# Side-chain replacements in a minibinder against a Plasmodium thioredoxin-like protein

The starting design was a 63-residue minibinder with three helices, modelled against a thioredoxin-like protein from Plasmodium. All structures and outcomes described here were computed predictions, and binding was never measured.

Target sequence: MNAFLLLAIVFSFLGFCRSEHNGTPGGNPAQKHQVISNAQELITKIDAEPVKSQYVTYIYHSSICSYCTKVTDSIKGNQHVEIIDFHEDSNLEELVQTEKPIVVLMKNINKGSSIDRSIFFAELNEKGGKIQVPALEIHDFIMYESDEIIKFYKHLIEKVGGGEGDSEESQEE

Starting binder sequence: QSLESMNKNEIFVWAMRVIIYLAKDAPTKVLEEIFDAYDDIGVETADELIEFAKKVKEILEKN

Structure prediction before any mutation:
Amino acid sequence: MNAFLLLAIVFSFLGFCRSEHNGTPGGNPAQKHQVISNAQELITKIDAEPVKSQYVTYIYHSSICSYCTKVTDSIKGNQHVEIIDFHEDSNLEELVQTEKPIVVLMKNINKGSSIDRSIFFAELNEKGGKIQVPALEIHDFIMYESDEIIKFYKHLIEKVGGGEGDSEESQEE
Amino acid sequence: QSLESMNKNEIFVWAMRVIIYLAKDAPTKVLEEIFDAYDDIGVETADELIEFAKKVKEILEKN
Repeated sequence: MNAFLLLAIVFSFLGFCRSEHNGTPGGNPAQKHQVISNAQELITKIDAEPVKSQYVTYIYHSSICSYCTKVTDSIKGNQHVEIIDFHEDSNLEELVQTEKPIVVLMKNINKGSSIDRSIFFAELNEKGGKIQVPALEIHDFIMYESDEIIKFYKHLIEKVGGGEGDSEESQEE
Repeated sequence: QSLESMNKNEIFVWAMRVIIYLAKDAPTKVLEEIFDAYDDIGVETADELIEFAKKVKEILEKN
């Protein structure tokens, strides 16, 4: 049996799934997440806000996705960054008690409980409009594309590094 | 590449494609039932992937 036969089975069902009901049983008034196209746009929006002692961010990711690994490899081990696995039943207040100014909460879509995966899948679809990883969420913003996410974290790391690392030359990309 | 030669990661990618094509806009409780079915079947082989796709169809038809 081959992948074409499986697709034929799936496509035979496709017309049923074109229901006009999205079925959002938690109708959230904050459904208005803003999808951001690139790192510079996100940087502009974040820098317009007062500087914070800590930035709490989320990454939707898959453990088997190389683009997701590229993002985490670019920031892991950085002295300003704490990467923490996030679960539906996590106590956010405990997770953010680190002294590090950047917290990266990882929402895994391929591992963990079925509750985790269903919630993260539904959240990503609702907030961003597509199931694609990696995706960065900060405040009410969501941004796709690994290279843009890496650029944003590079900026955020420079921002929290106390200005001594505030060198425009390090943005040669 | 045939379904029978796919590794576990490739099987998972196809399972995600099944969910995306059939159910991405389903309510979260329905998605949870779908992921429970994935776990119950233990989708690691092509036959299990096909069983999963049929189960997703059944779950959606009930809702």

The binder's second helix lay along the target helix that carries Ser114, Arg117, Ser118, Phe121 and Asn125. Side chains from the binder's first two helices gathered around target Phe121, and the loop between them reached target Asn125. Elsewhere, the first and third helices met the target's hydrophobic N-terminal segment. Each round tested one replacement in the running best, initially the starting design.

## Round 1: Threonine in place of Asp25

Binder Asp25, in the loop after the first helix, formed a hydrogen bond with target Asn125. Threonine here was expected to reduce affinity sharply. No reliable binding arrangement emerged, so the cause is uncertain, but the site may depend on aspartate's charged carboxylate.

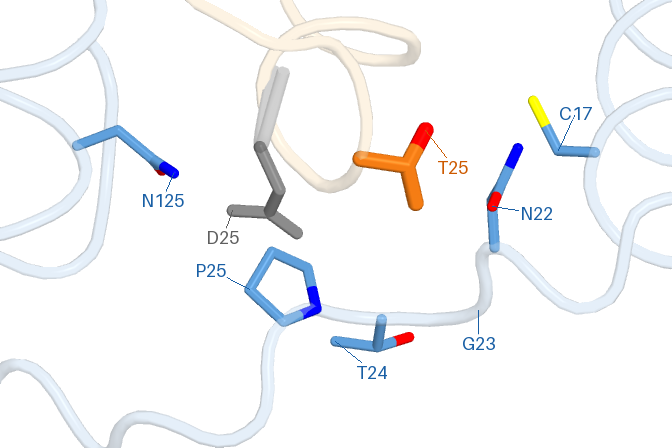
Threonine (orange) in place of binder Asp25 (gray), with target residues including Cys17 and Asn125 in blue. Throughout, dashed lines are the polar contacts of just the one model drawn; the text counts only contacts that most of the models share.

## Round 2: Proline in place of Ala23

Binder Ala23 sat in the same loop without any persistent target contact. With proline, predicted affinity fell steeply, and the binder could not be placed with confidence. Proline restricts the backbone and lacks an amide hydrogen, so it may have distorted the loop.

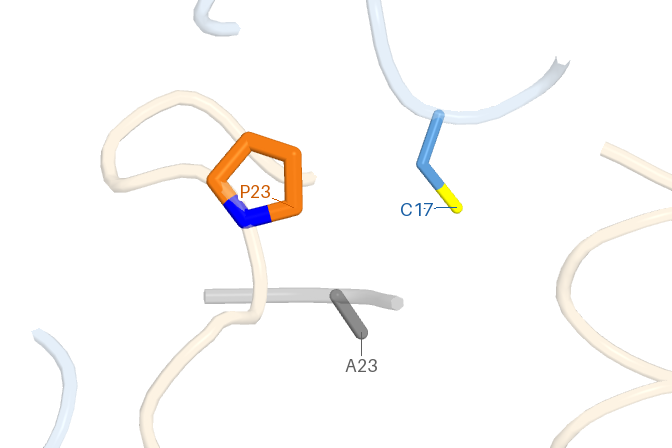
Proline in place of binder Ala23, overlaid on the earlier pose beside target Cys17.

## Round 3: Serine in place of Asp25

This replacement put a small hydroxyl side chain where binder Asp25 had bonded to target Asn125. It was expected to reduce affinity greatly, and the complex was left poorly defined. As with threonine, a neutral hydroxyl seemed a poor substitute for the carboxylate.

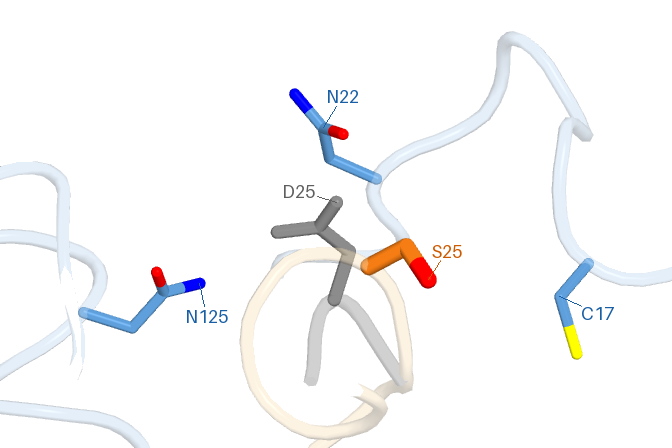
Serine in place of binder Asp25, overlaid on the earlier pose with target Cys17, Asn22 and Asn125.

## Round 4: Glutamate in place of Leu49

Leu49, on the binder's third helix, rested against target Leu6. Glutamate brought a large drop in predicted affinity and yielded no dependable pose. Burying a charge against a hydrocarbon side chain is costly, which may account for the loss.

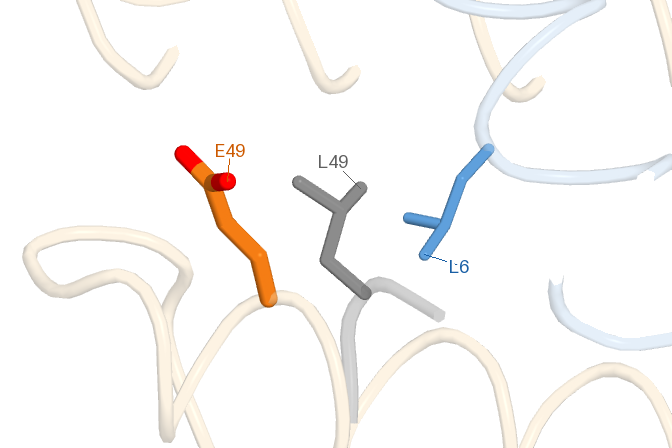
Glutamate in place of binder Leu49, with target Leu6.

## Round 5: Alanine in place of Ile20

From the first helix, binder Ile20 pressed against target Phe121 and Ile131. Alanine was expected to reduce affinity. Its methyl group only grazed those residues, and the binder shifted. Binder Phe12 gained contact with target Ile109, but binder Lys24, Asp25 and Leu31 lost interactions with target Phe121, Asn125 and Ala122, respectively. Isoleucine's bulk probably helped seat the whole region.

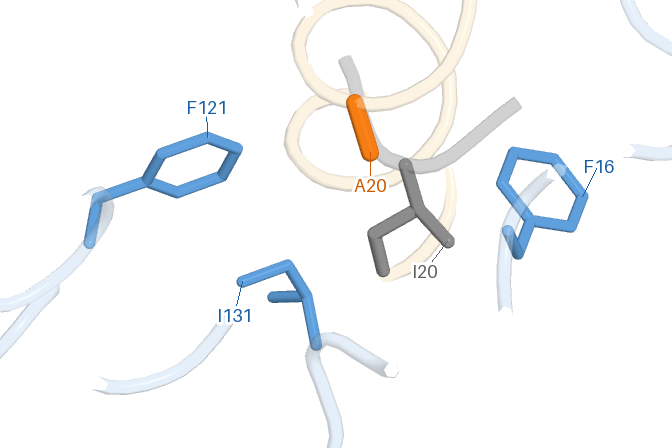
Alanine in place of binder Ile20, with target Phe16, Phe121 and Ile131.

## Round 6: Glutamate in place of Lys24

Binder Lys24 lay against target Phe121 and made a backbone hydrogen bond to target Asn125. Reversing its charge was expected to reduce affinity substantially. No trustworthy pose remained. Glutamate has the same backbone, so the likelier cause was the altered charge or the loss of lysine's long hydrocarbon stem beside the ring.

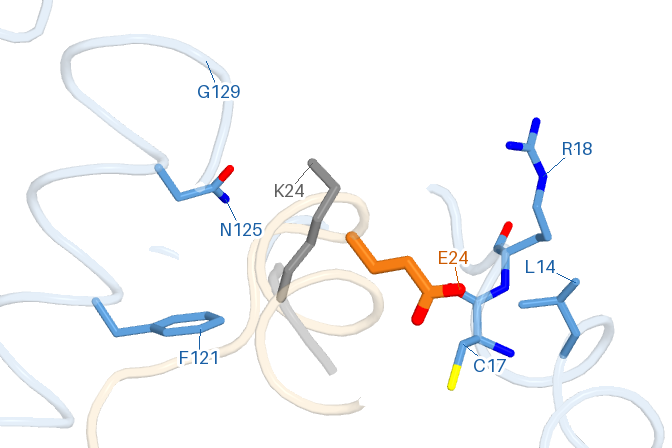
Glutamate in place of binder Lys24, overlaid on the earlier pose with target residues including Phe121 and Asn125.

## Round 7: Leucine in place of Asp39

Asp39, on the binder's second helix, formed a salt bridge with target Arg117. Modelled affinity was far lower with leucine, and the binder's placement became uncertain. Although similar in shape, leucine cannot pair with arginine's charge, a plausible reason for the decline.

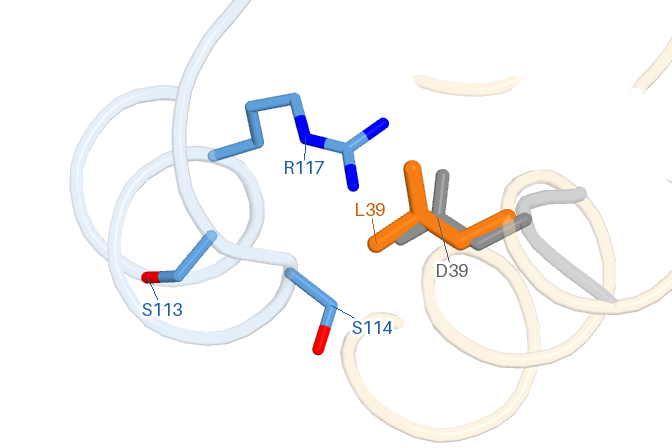
Leucine in place of binder Asp39, overlaid on the earlier pose with target Ser113, Ser114 and Arg117.

## Round 8: Alanine in place of Glu32

Binder Glu32 extended from the second helix across target Ser114 and Ile115. Trimming it to alanine was expected to reduce affinity. Alanine made only faint contact with target Ser114 and Ser118, suggesting that glutamate's reach helped cover this surface.

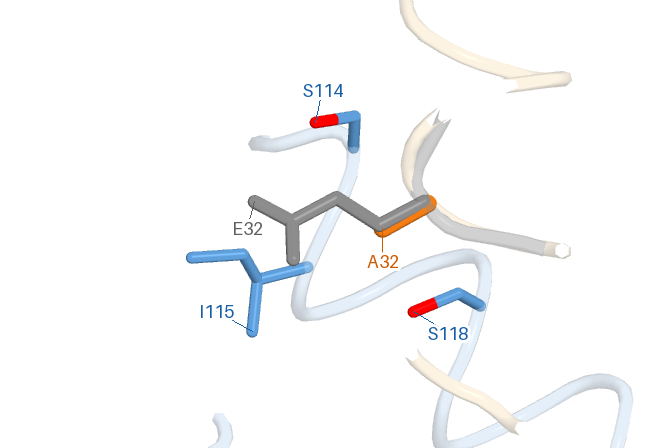
Alanine in place of binder Glu32, with the old binder overlaid on the new pose near target Ser114, Ile115 and Ser118.

## Round 9: Tyrosine in place of Phe35

The ring of binder Phe35, on the second helix, nestled among target Ser114, Arg117, Ser118 and Phe121. Tyrosine was expected to reduce affinity severely and gave no convincing complex. It adds only a hydroxyl, so the site may tolerate little extra bulk or polarity.

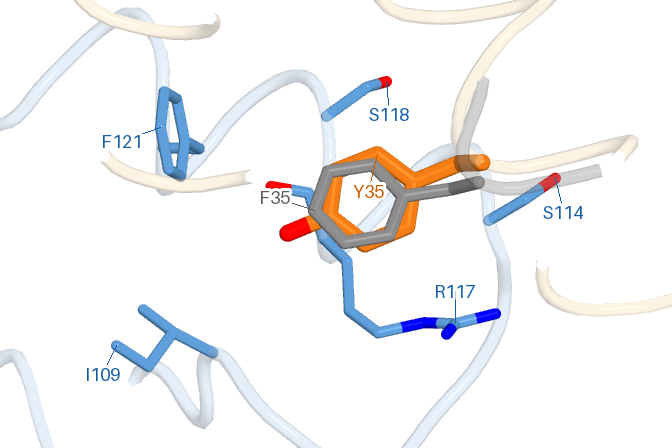
Tyrosine in place of binder Phe35, overlaid on the earlier pose with target Ile109, Ser114, Arg117, Ser118 and Phe121.

## Round 10: Asparagine in place of Asp25

Asparagine offered a neutral counterpart to binder Asp25, the hydrogen-bond partner of target Asn125. Predicted affinity dropped a long way. The hydrogen bond survived, but the binder moved: its Trp14 met target Val10, and its Arg17 touched target Phe13 and bonded to that residue's backbone. A hydrogen bond to target Asn125 was thus apparently insufficient, which again pointed to the carboxylate.

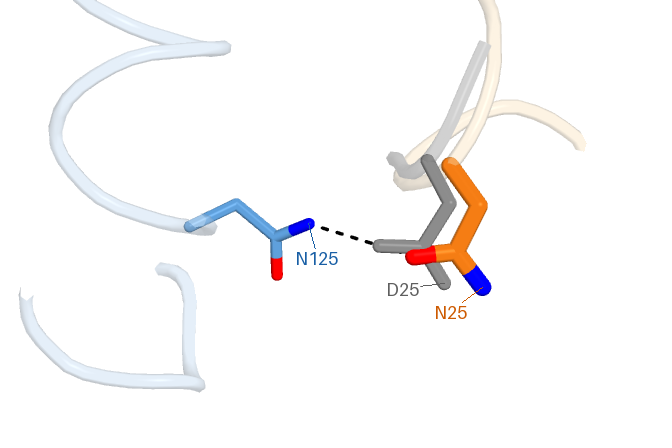
Asparagine in place of binder Asp25, with the old binder overlaid on the new pose beside target Asn125.

## Round 11: Leucine in place of Pro27

Binder Pro27, just before the second helix, had no lasting contact with the target. Leucine was expected to reduce affinity markedly, and no clear docking position was found. Contacts do not explain this, though proline's rigidity may have helped shape the loop.

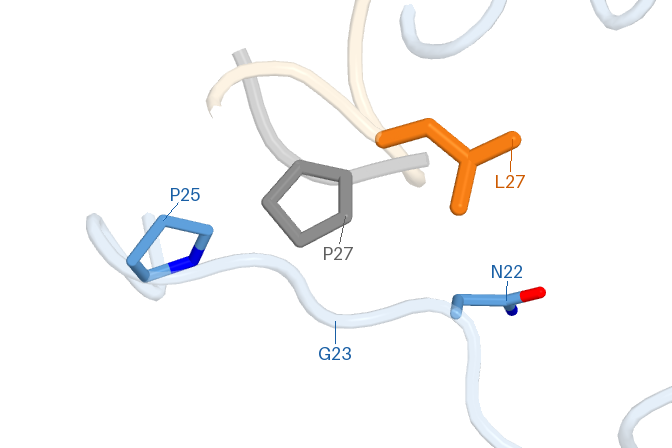
Leucine in place of binder Pro27, overlaid on the earlier pose with target Asn22, Gly23 and Pro25.

## Round 12: Valine in place of Thr28

At the start of the second helix, binder Thr28 touched target Ser118 and Ile119. Valine was expected to enhance affinity, and this variant became the running best. The new side chain rested on target Ser118, while binder Ile50 gained contact with target Ile9. Valine keeps threonine's compact, branched shape but trades a hydroxyl for a methyl, perhaps making it easier to bury.

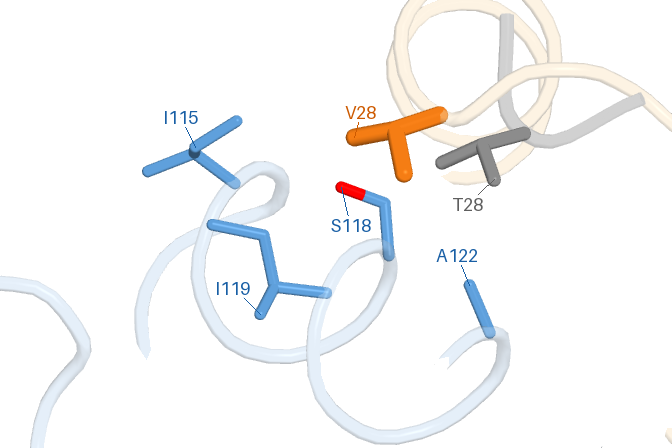
Valine in place of binder Thr28, with target Ile115, Ser118, Ile119 and Ala122.

## Round 13: Aspartate in place of Glu32

In the new running best, binder Glu32 still lay across target Ser114 and Ile115. Aspartate cut predicted affinity heavily and left the pose unresolved. It keeps the charge but is one methylene shorter, so length again seemed important. Length alone would not explain why alanine's penalty was milder, and a misplaced charge may have added to the cost.

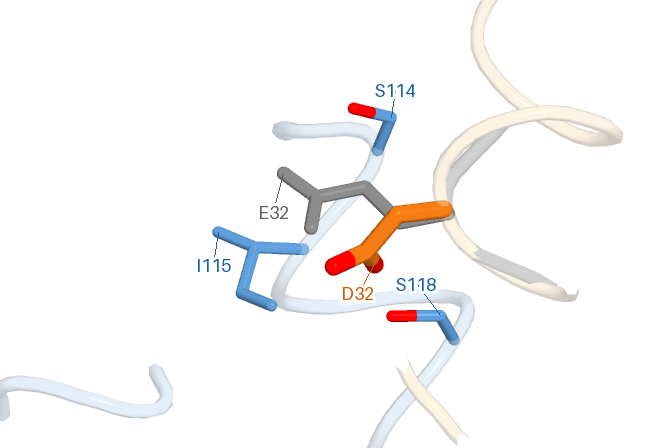
Aspartate in place of binder Glu32, overlaid on the earlier pose with target Ser114, Ile115 and Ser118.

## Round 14: Methionine in place of Val28

Binder Val28 sat against target Ser118. The longer methionine was expected to reduce affinity considerably. It reached target Ser118, Ile119 and Ala122, but binder Leu31 lost its own contact with target Ala122. Methionine may have gained its wider reach by crowding a useful neighbour.

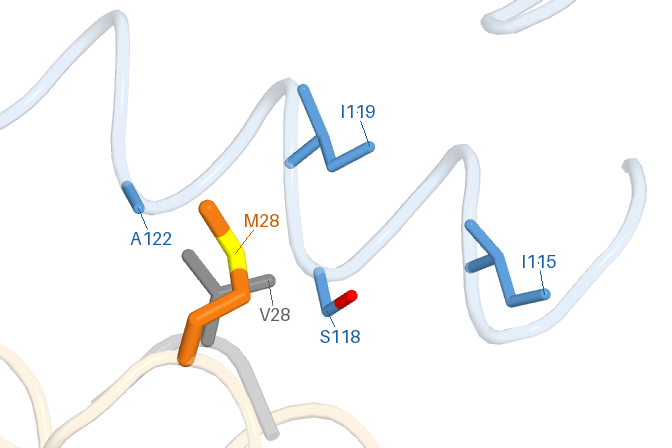
Methionine in place of binder Val28, with target Ile115, Ser118, Ile119 and Ala122.

## Round 15: Histidine in place of Asp25

Here an imidazole ring replaced the carboxylate of binder Asp25, the partner of target Asn125. Computed affinity fell far below that of the running best, with no credible binding geometry. Histidine is bulkier and carries no negative charge, consistent with a preference for a small acidic residue.

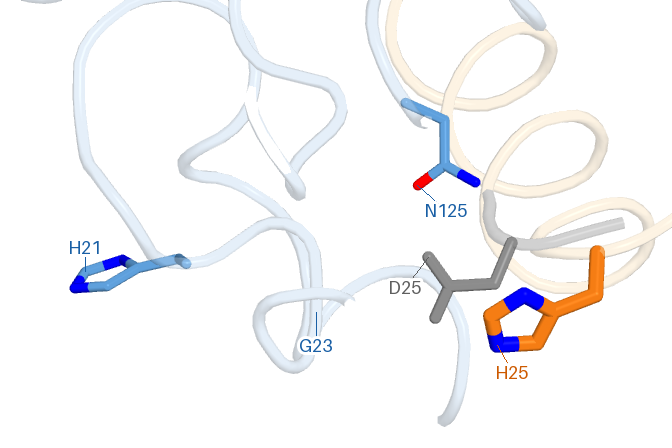
Histidine in place of binder Asp25, with target His21, Gly23 and Asn125.

## Round 16: Histidine in place of Phe35

Binder Phe35 was in contact with target Ser114, Arg117, Ser118 and Phe121. Histidine was expected to reduce affinity strongly, and of those partners it kept only Ser118. As the pose changed, binder Leu22 and Glu61 met target Cys17 and Phe16, while binder Leu3 and Leu31 parted from target Leu6 and Ala122. Like tyrosine, histidine probably suited the site less well than a wholly nonpolar ring.

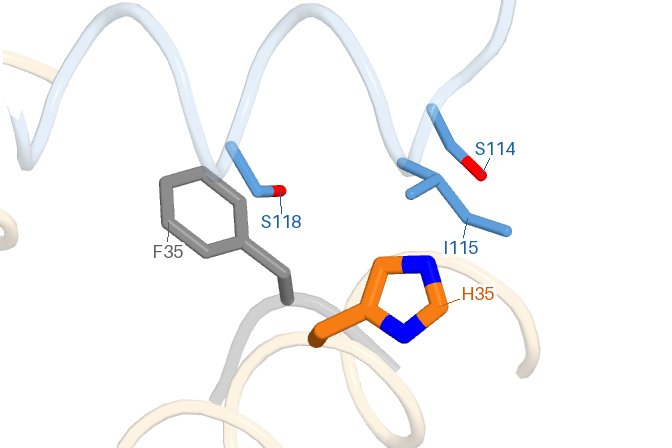
Histidine in place of binder Phe35, with the old binder overlaid on the new pose near target Ser114, Ile115 and Ser118.

## Round 17: Methionine in place of Trp14

Trp14, on the binder's first helix, leaned on target Ala3, Leu6 and Leu7. Methionine was expected to enhance affinity and joined Val28 in the running best. It contacted target Val10 in a shifted pose, where binder Met16 and Ile20 both reached target Phe16. Binder Ile50 and Lys57 gave up contacts with target Ile9 and Phe13. The slimmer, more flexible side chain may have let the target's N-terminal segment settle more favorably.

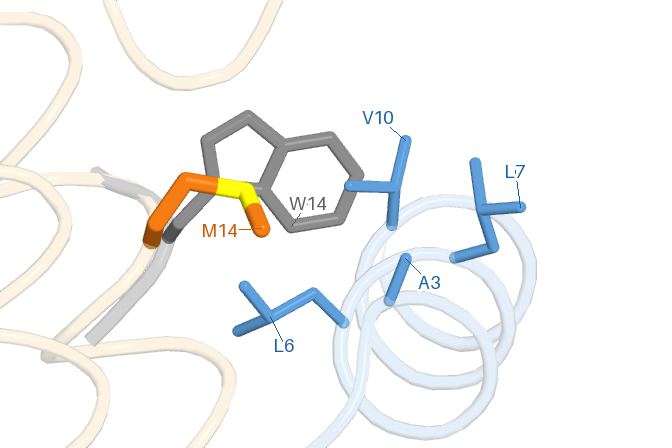
Methionine in place of binder Trp14, with target Ala3, Leu6, Leu7 and Val10.

## Round 18: Glutamate in place of Val13

Binder Val13, also on the first helix, only brushed target Ile64. Predicted affinity rose with glutamate, and the replacement was carried forward. The new side chain lay against target Phe16 and formed a hydrogen bond with its backbone. The gain probably came from a longer stem tipped with a hydrogen-bond acceptor, which valine's side chain lacks.

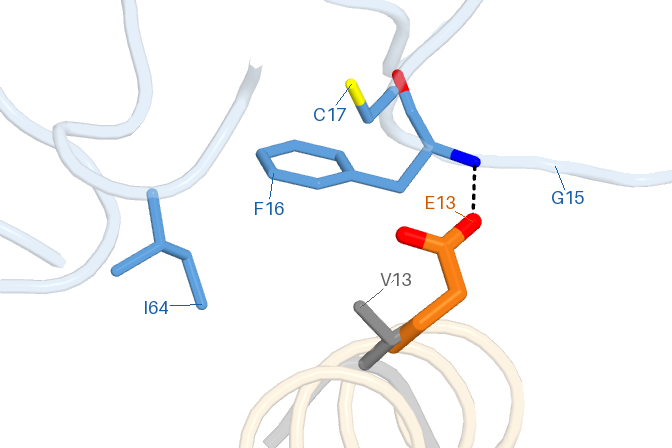
Glutamate in place of binder Val13, with target Gly15, Phe16, Cys17 and Ile64.

## Round 19: Valine in place of Leu22

At the end of the first helix, binder Leu22 now made only glancing contact with target Phe4. Valine was expected to reduce affinity greatly. It met target Phe13 in an altered pose, in which target Phe16 lost its hydrogen bond to binder Glu13 and its packing with binder Met16 and Ile20. Leucine may have supported that arrangement indirectly, through its shape or its greater tendency to form a helix.

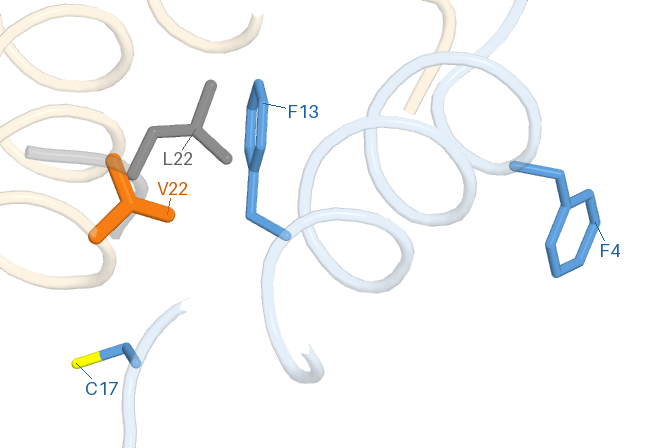
Valine in place of binder Leu22, with target Phe4, Phe13 and Cys17.

## The final design

The best design overall carried valine in place of Thr28, methionine in place of Trp14 and glutamate in place of Val13. Together they were expected to enhance affinity greatly over the start, and the interface was predicted with confidence. In this complex, binder Met14 rested on target Ile9.

Final binder sequence: QSLESMNKNEIFEMAMRVIIYLAKDAPVKVLEEIFDAYDDIGVETADELIEFAKKVKEILEKN

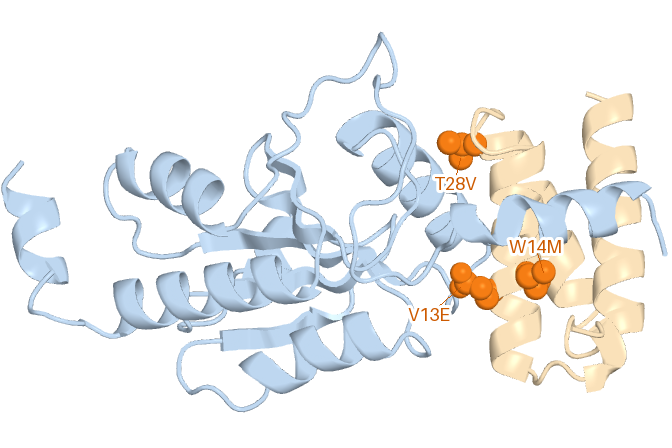
The whole final complex, with the target pale blue, the binder pale orange and binder Glu13, Met14 and Val28 as orange spheres.

## What this target wants from a binder

The predictions favored a hydrophobic cluster around target Phe121, with a bulky aliphatic side chain at binder position 20 and phenylalanine at 35. Binder Met16, Ile19 and Leu31 also contributed contacts but were never varied. Around this cluster, the preferred binder residues were Lys24 and Asp25 by target Asn125, Asp39 opposite target Arg117, the long Glu32 over target Ser114 and Ile115, and the compact, nonpolar Val28 on target Ser118.

Toward the target's N-terminal segment, the predictions favored flexible methionine at binder position 14, leucine at 22 and 49, and glutamate at 13 to reach the backbone of target Phe16.

They argued against removing the binder's negative charges at 25 and 39, introducing one at 24 or 49, shortening 20, 22 or 32, lengthening 28, or placing a polar ring at 35. They also favored keeping binder Ala23 and Pro27, loop residues that appeared to matter even without lasting contact with the target.